# Designing a minibinder for an ArnR1-like winged helix protein

The target is an ArnR1-like winged helix-turn-helix domain-containing protein from Nitrososphaerota.

Target sequence: MKNRSEIEIMAAILNAAVSNWEYKTTIMINAGVSHSQLTRYLMTAVDRKLMEYSEITGLYRTAEPGLIFIKKHEEMCRIFPAISDLPEVSHTNNYVVNESLSE

Starting binder: NLPNEEVSLPVTLPVPAEPDDDVMANLTVILTVPVGLFESPDLADKVKRKLRRVIERYAERQGVEISEEFIQDLLDYGVHQLVKGYEKWKAAQ

Modelled complex:
Amino acid sequence: MKNRSEIEIMAAILNAAVSNWEYKTTIMINAGVSHSQLTRYLMTAVDRKLMEYSEITGLYRTAEPGLIFIKKHEEMCRIFPAISDLPEVSHTNNYVVNESLSE
Amino acid sequence: NLPNEEVSLPVTLPVPAEPDDDVMANLTVILTVPVGLFESPDLADKVKRKLRRVIERYAERQGVEISEEFIQDLLDYGVHQLVKGYEKWKAAQ
Repeated sequence: MKNRSEIEIMAAILNAAVSNWEYKTTIMINAGVSHSQLTRYLMTAVDRKLMEYSEITGLYRTAEPGLIFIKKHEEMCRIFPAISDLPEVSHTNNYVVNESLSE
Repeated sequence: NLPNEEVSLPVTLPVPAEPDDDVMANLTVILTVPVGLFESPDLADKVKRKLRRVIERYAERQGVEISEEFIQDLLDYGVHQLVKGYEKWKAAQ
């Protein structure tokens, strides 16, 4: 199991929604986190105003303080280019199922 | 539009692959949907019921647990993918 720091996980989540309002699942996929990690970090991000949540659409978007968080994280990585974490999630299997809604 | 015309569209869901790791798999559900259903207010409910059964069968077969909150997120995501896929299919006709 790889061990990203909490800062790295938060930055990945914030980066997933910088341009558009995004579905929670889209953020999960793009940040490479488990659903339980996503739930915790999203709650924290909204509480600390790093992200906005729209009750009308059910979508998330990174707020200005979150953009600042990302920038500071990038600056730290430039100064101390530590070993990049290995790819977080391996998608080794694909399952395909056919279903019909035609009754 | 012809009565009873159908479209087949893929919906890909990120699901856990193993009980003990955060290894993910792609569960792709190829849904064959009557075109008229996209105009129905019942679309989301029908899609969600079908996708839930597929997710539950996958979880049972693989021996993984998928929480109700996760299932609900997957269902919302799946309906969104289906609708986007339909719009692309329709635009290409």

Nothing here is measured in the lab: all structures and binding effects are computed predictions.

## Around target M28 and H35

What happens with P14->Y/T32->S, when binder P14 rests on target T25, M28 and I29, and binder T32 pairs with the backbone of target E99 and L101? Computed binding is essentially unchanged, so the starting design remains the current lead. Y14 trades target T25 for H91, while S32 keeps the backbone hydrogen bonds, which do not require threonine's methyl group.

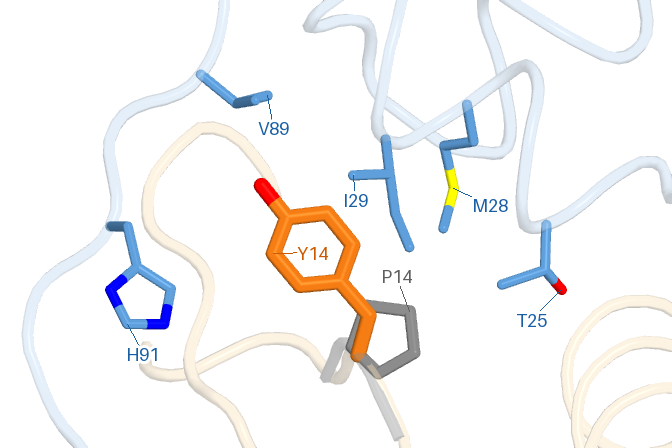
P14->Y beside target T25, M28, I29, V89 and H91, with the old side chain gray, the new one orange and target residues blue. These views use one predicted model apiece and draw its polar contacts as dashes; the discussion ignores those that don't recur across predictions.

How about V47->I/F70->L, where the valine touches target L101 and the phenylalanine lies against target M28 and H35? This variant is predicted to weaken binding greatly. It has no reliable bound arrangement; losing the flat ring at 70 is one possible cause.

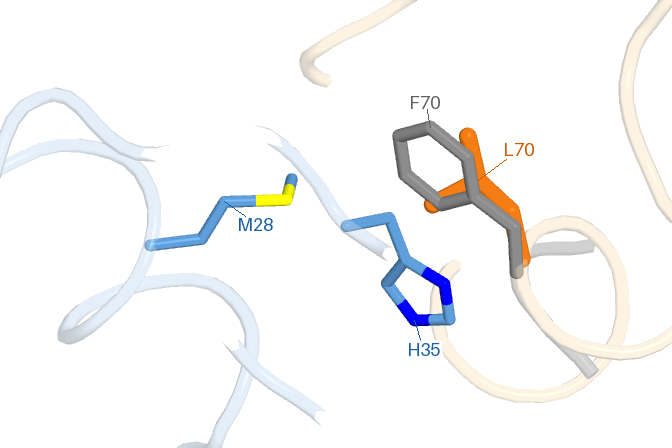
F70->L beside target M28 and H35.

What if that ring grows, in P3->E/F70->W/D76->P, where the other two positions have no steady target contact? Computed binding goes up, and all three mutations enter the current lead. W70 still meets target M28 and H35, P76 grazes target Y23, and E3 makes no lasting contact. The broader indole may cover its patch better, though its contribution is not isolated.

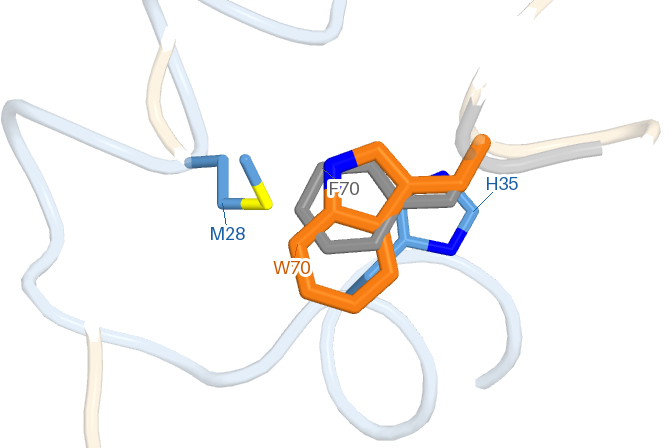
F70->W beside target M28 and H35.

## The binder's loop and the interface edges

Binder D21 hydrogen-bonds to target S36, and binder P34 leans on target L101, so what does D21->S/P34->A do? The calculation strongly disfavors it and cannot place the binder with confidence. Serine may be too short to keep the hydrogen bond, and alanine gives up proline's rigidity.

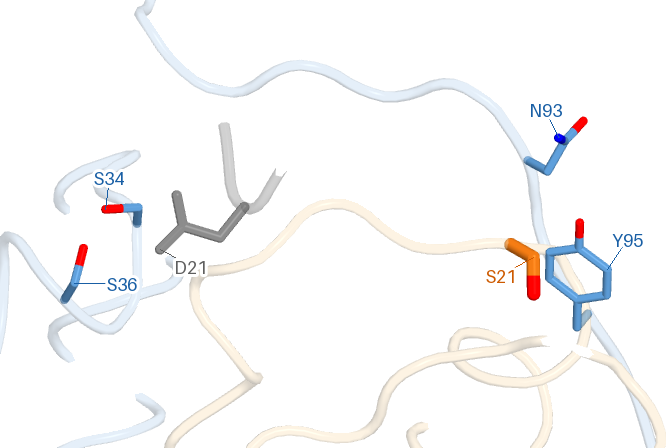
D21->S overlaid on the earlier pose, with target S34, S36, N93 and Y95.

How does A17->M/E69->D fare, given that the alanine skims target T92 while the glutamate forms a salt bridge with target K24 and touches target H35? It is inferior by the score. M17 reaches target N93, but D69 loses the salt bridge and only brushes target H35. Aspartate keeps the charge but, one carbon shorter, probably lacks the reach.

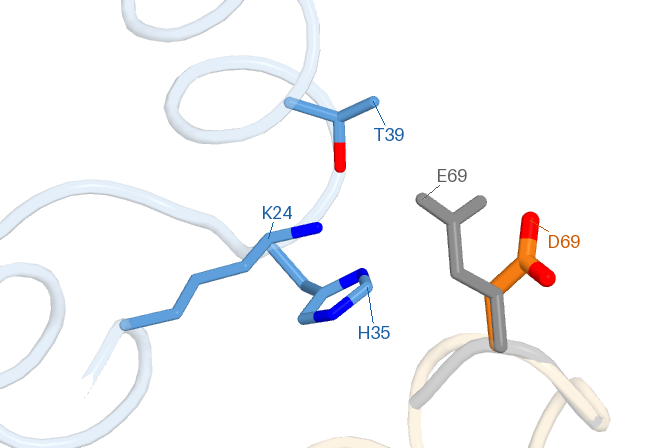
E69->D with target K24, H35 and T39.

What about V23->E/Y58->W, replacing a loop valine against target T92 and a helix tyrosine against target Y95? The pair is predicted to strengthen binding and joins the current lead. E23 now contacts target S90, while W58 stays on target Y95. A larger aromatic face could help, as could a more polar loop.

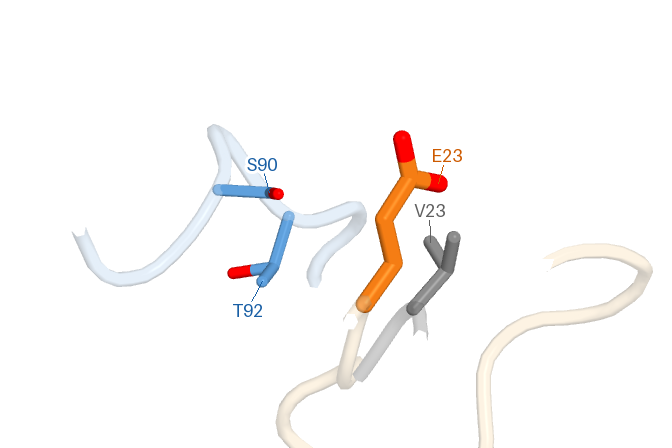
V23->E with target S90 and T92.

## The third helix and the paired strands

What comes of I30->F/W70->L, when the isoleucine lies on target V96 and N98 and the tryptophan covers target M28 and H35? Computed binding drops sharply. F30 keeps both neighbors and its backbone hydrogen bonds, but L70 loses target M28. Both variants with leucine at 70 fare badly, suggesting that it cannot replace a ring, although each carries another mutation.

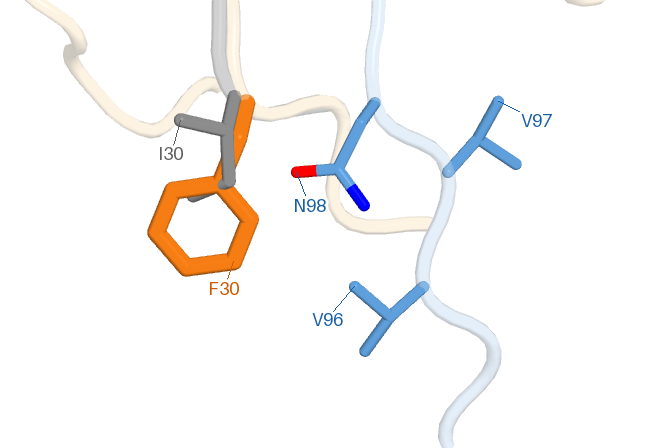
I30->F with target V96, V97 and N98.

Suppose the tryptophans on target Y95 and on target M28 and H35 revert, in W58->Y/W70->F? This is predicted to diminish binding. The smaller rings keep the same partners, while binder M24 loses target M28. Since E3, E23 and P76 remain in the binder, at least one tryptophan appears useful in itself.

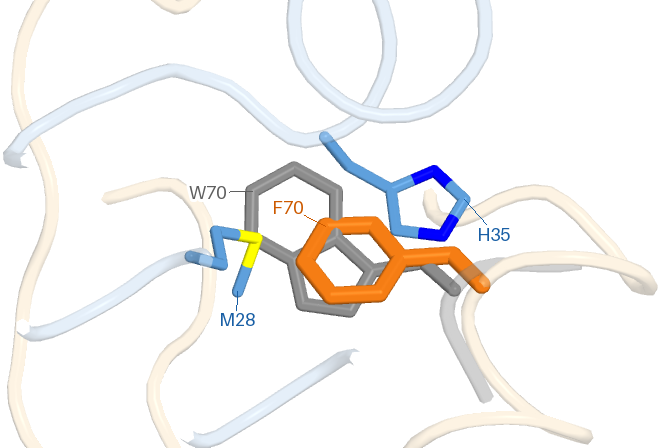
W70->F beside target M28 and H35.

What does E69->T/W70->D do to a helix that salt-bridges target K24 and covers target M28 and H35? The variant is far inferior by the score, and its placement is uncertain. Threonine cannot form the salt bridge, and aspartate probably suits the nonpolar methionine poorly.

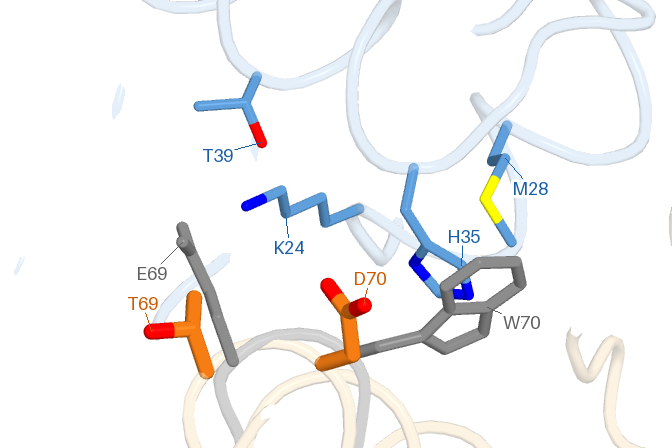
E69->T/W70->D with target K24, M28, H35 and T39.

And D22->W/W70->H, changing a loop aspartate that grazes target S90 along with the same tryptophan? Computed binding goes down. W22 only skims target M1, while H70 retains target M28 and H35. The setback is milder than in the variants with leucine or aspartate at 70, consistent with a small ring doing part of a large ring's job.

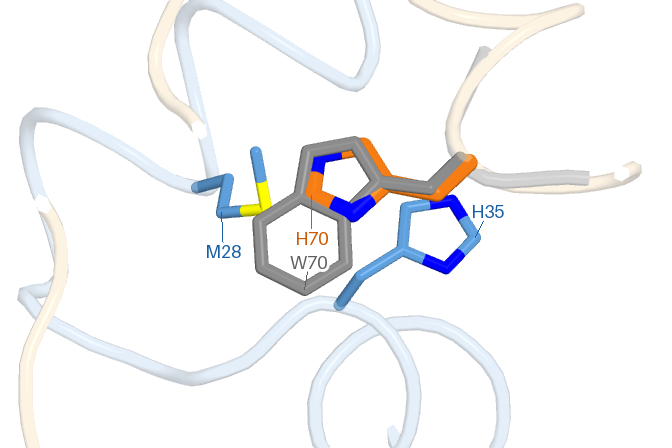
W70->H beside target M28 and H35.

Binder E23 touches target S90, binder L27 sits on target Y95 and V97, and binder V33 meets target L101, so where does E23->M/L27->N/V33->T lead? It is predicted to weaken binding severely, and no dependable complex emerges. Making two hydrophobic strand residues polar plausibly undermines the packing that supports the paired backbones.

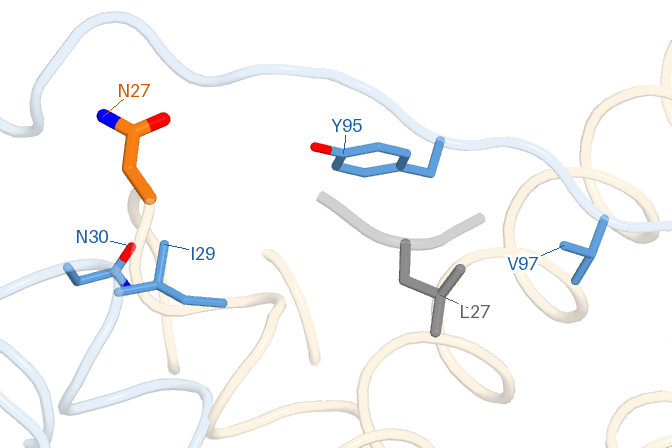
L27->N overlaid on the earlier pose, with target I29, N30, Y95 and V97.

## Farther along the third helix

Does V83->L/K88->E matter, when neither binder residue steadily contacts the target? The calculation favors this variant, which becomes the current lead. L83 and E88 make no steady contact either, so the interface does not explain the gain. An effect on the binder's own stability or charge is possible.

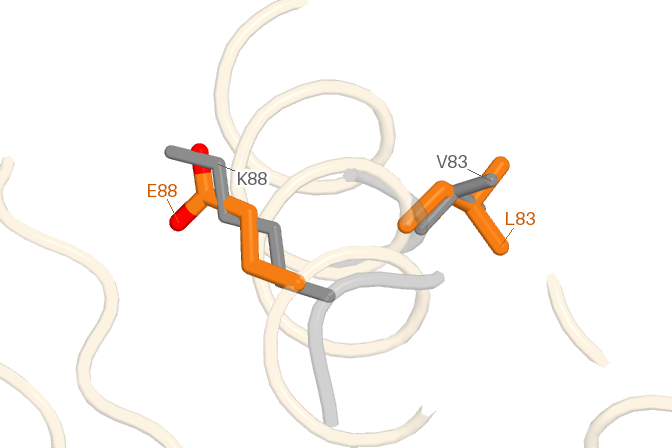
V83->L/K88->E, with no target residue close enough to draw.

What follows from V47->W/Y77->V, where the valine now only brushes target L101 and the tyrosine spans target Y23 and T25? Computed binding falls steeply. W47 still hardly reaches target L101, V77 keeps only target Y23, and binder D73 loses its backbone hydrogen bond to target T25. The smaller residue at 77 may loosen this patch, or the bulky tryptophan may disturb the binder's packing.

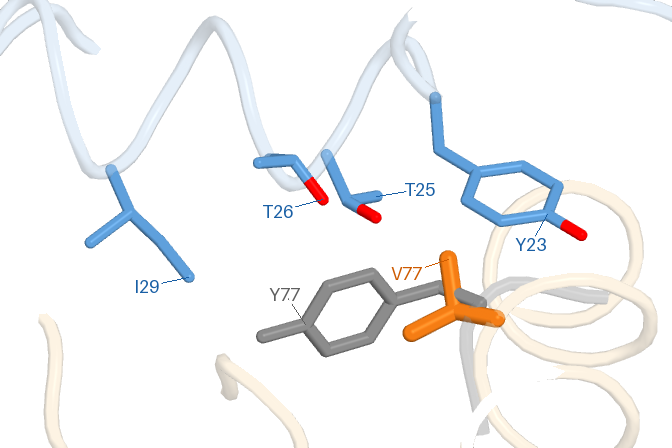
Y77->V with target Y23, T25, T26 and I29.

## Along the binder's second strand

How does M24->S/P34->I turn out, with the methionine nestled against target M28 and H91 and backbone-paired to target S90, and the proline just grazing target S102? It is heavily disfavored by the calculation, leaving no trustworthy bound structure. Serine could keep backbone bonds, but is unlikely to fill the space of methionine's long side chain. Both variants that replace binder P34 fare badly, so that proline may matter too.

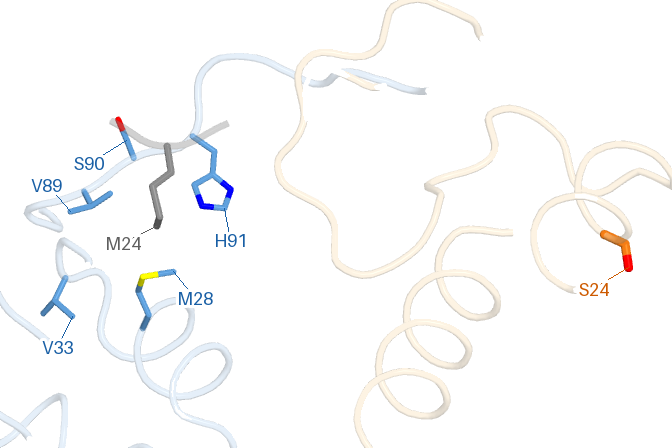
M24->S overlaid on the earlier pose, with target M28, V33, V89, S90 and H91.

What of A25->V/L43->V/Y77->R, where the alanine fits against target N93 and Y95, the leucine skims target L101, and the tyrosine rests on target Y23 and T25? Predicted binding is much weaker, with no convincing pose to inspect. Valine may crowd the alanine's site, and the ring at 77 is again missing, but these effects cannot be separated.

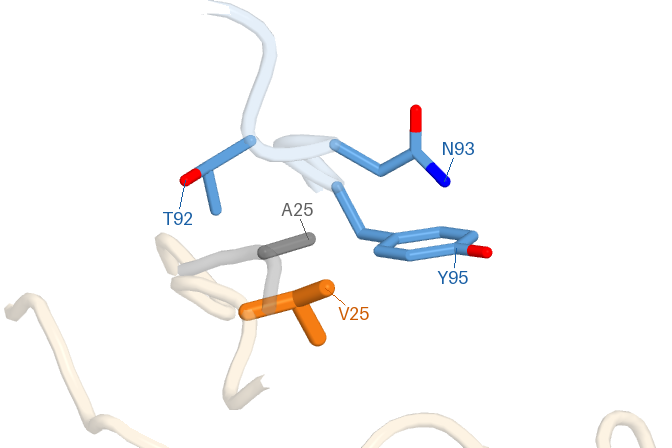
A25->V overlaid on the earlier pose, with target T92, N93 and Y95.

What is the effect of L31->F/P76->E, at two residues that lightly touch target E99 and Y23, respectively? The variant is predicted to diminish binding substantially. F31 settles against target E99 and L101, and E76 still only grazes target Y23. Meanwhile, target E99 loses its packing with binder K50 and its salt bridge with binder R57, suggesting that the new ring displaces better partners for this acidic residue.

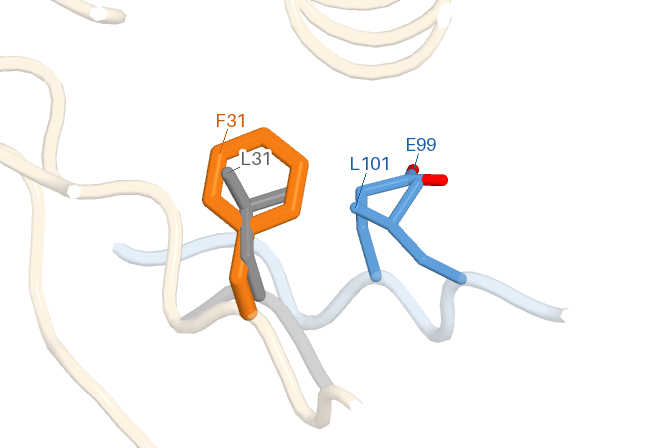
L31->F with target E99 and L101.

## What this target wants from a binder

The best design overall carries P3->E/V23->E/Y58->W/F70->W/D76->P/V83->L/K88->E and is far superior to the start by the score.

Final binder: NLENEEVSLPVTLPVPAEPDDDEMANLTVILTVPVGLFESPDLADKVKRKLRRVIERWAERQGVEISEEWIQDLLPYGVHQLLKGYEEWKAAQ

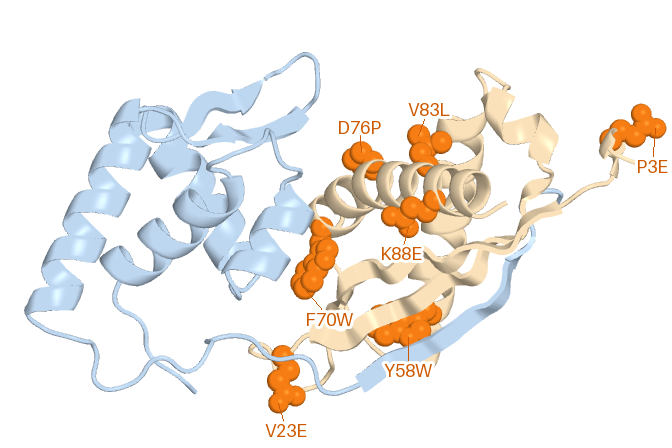
The final complex, with the target pale blue, the binder pale orange and the mutated side chains as orange spheres.

The predictions favor a binder strand, residues 24 to 32, whose backbone pairs with the target between S90 and L101. Its side chains appear to work best as a long nonpolar residue at 24, a small one at 25, and hydrophobic ones at 27 and neighboring 33. Alongside, binder W58 meets target Y95, and positively charged binder K50 and R57 complement target E99.

On the target's helical patch, the calculations favor a large aromatic at binder position 70 against target M28 and H35. They also favor keeping binder E69 and D73 within reach of target K24, and binder Y77 across target Y23 and T25.

The disfavored variants suggest avoiding loss of the rings at binder positions 70 and 77, a shorter acid at 69, polar substitutes for the strand's hydrophobic residues, replacement of P34, and extra bulk at 31. Every variant combines mutations, so these preferences for individual positions remain inferences.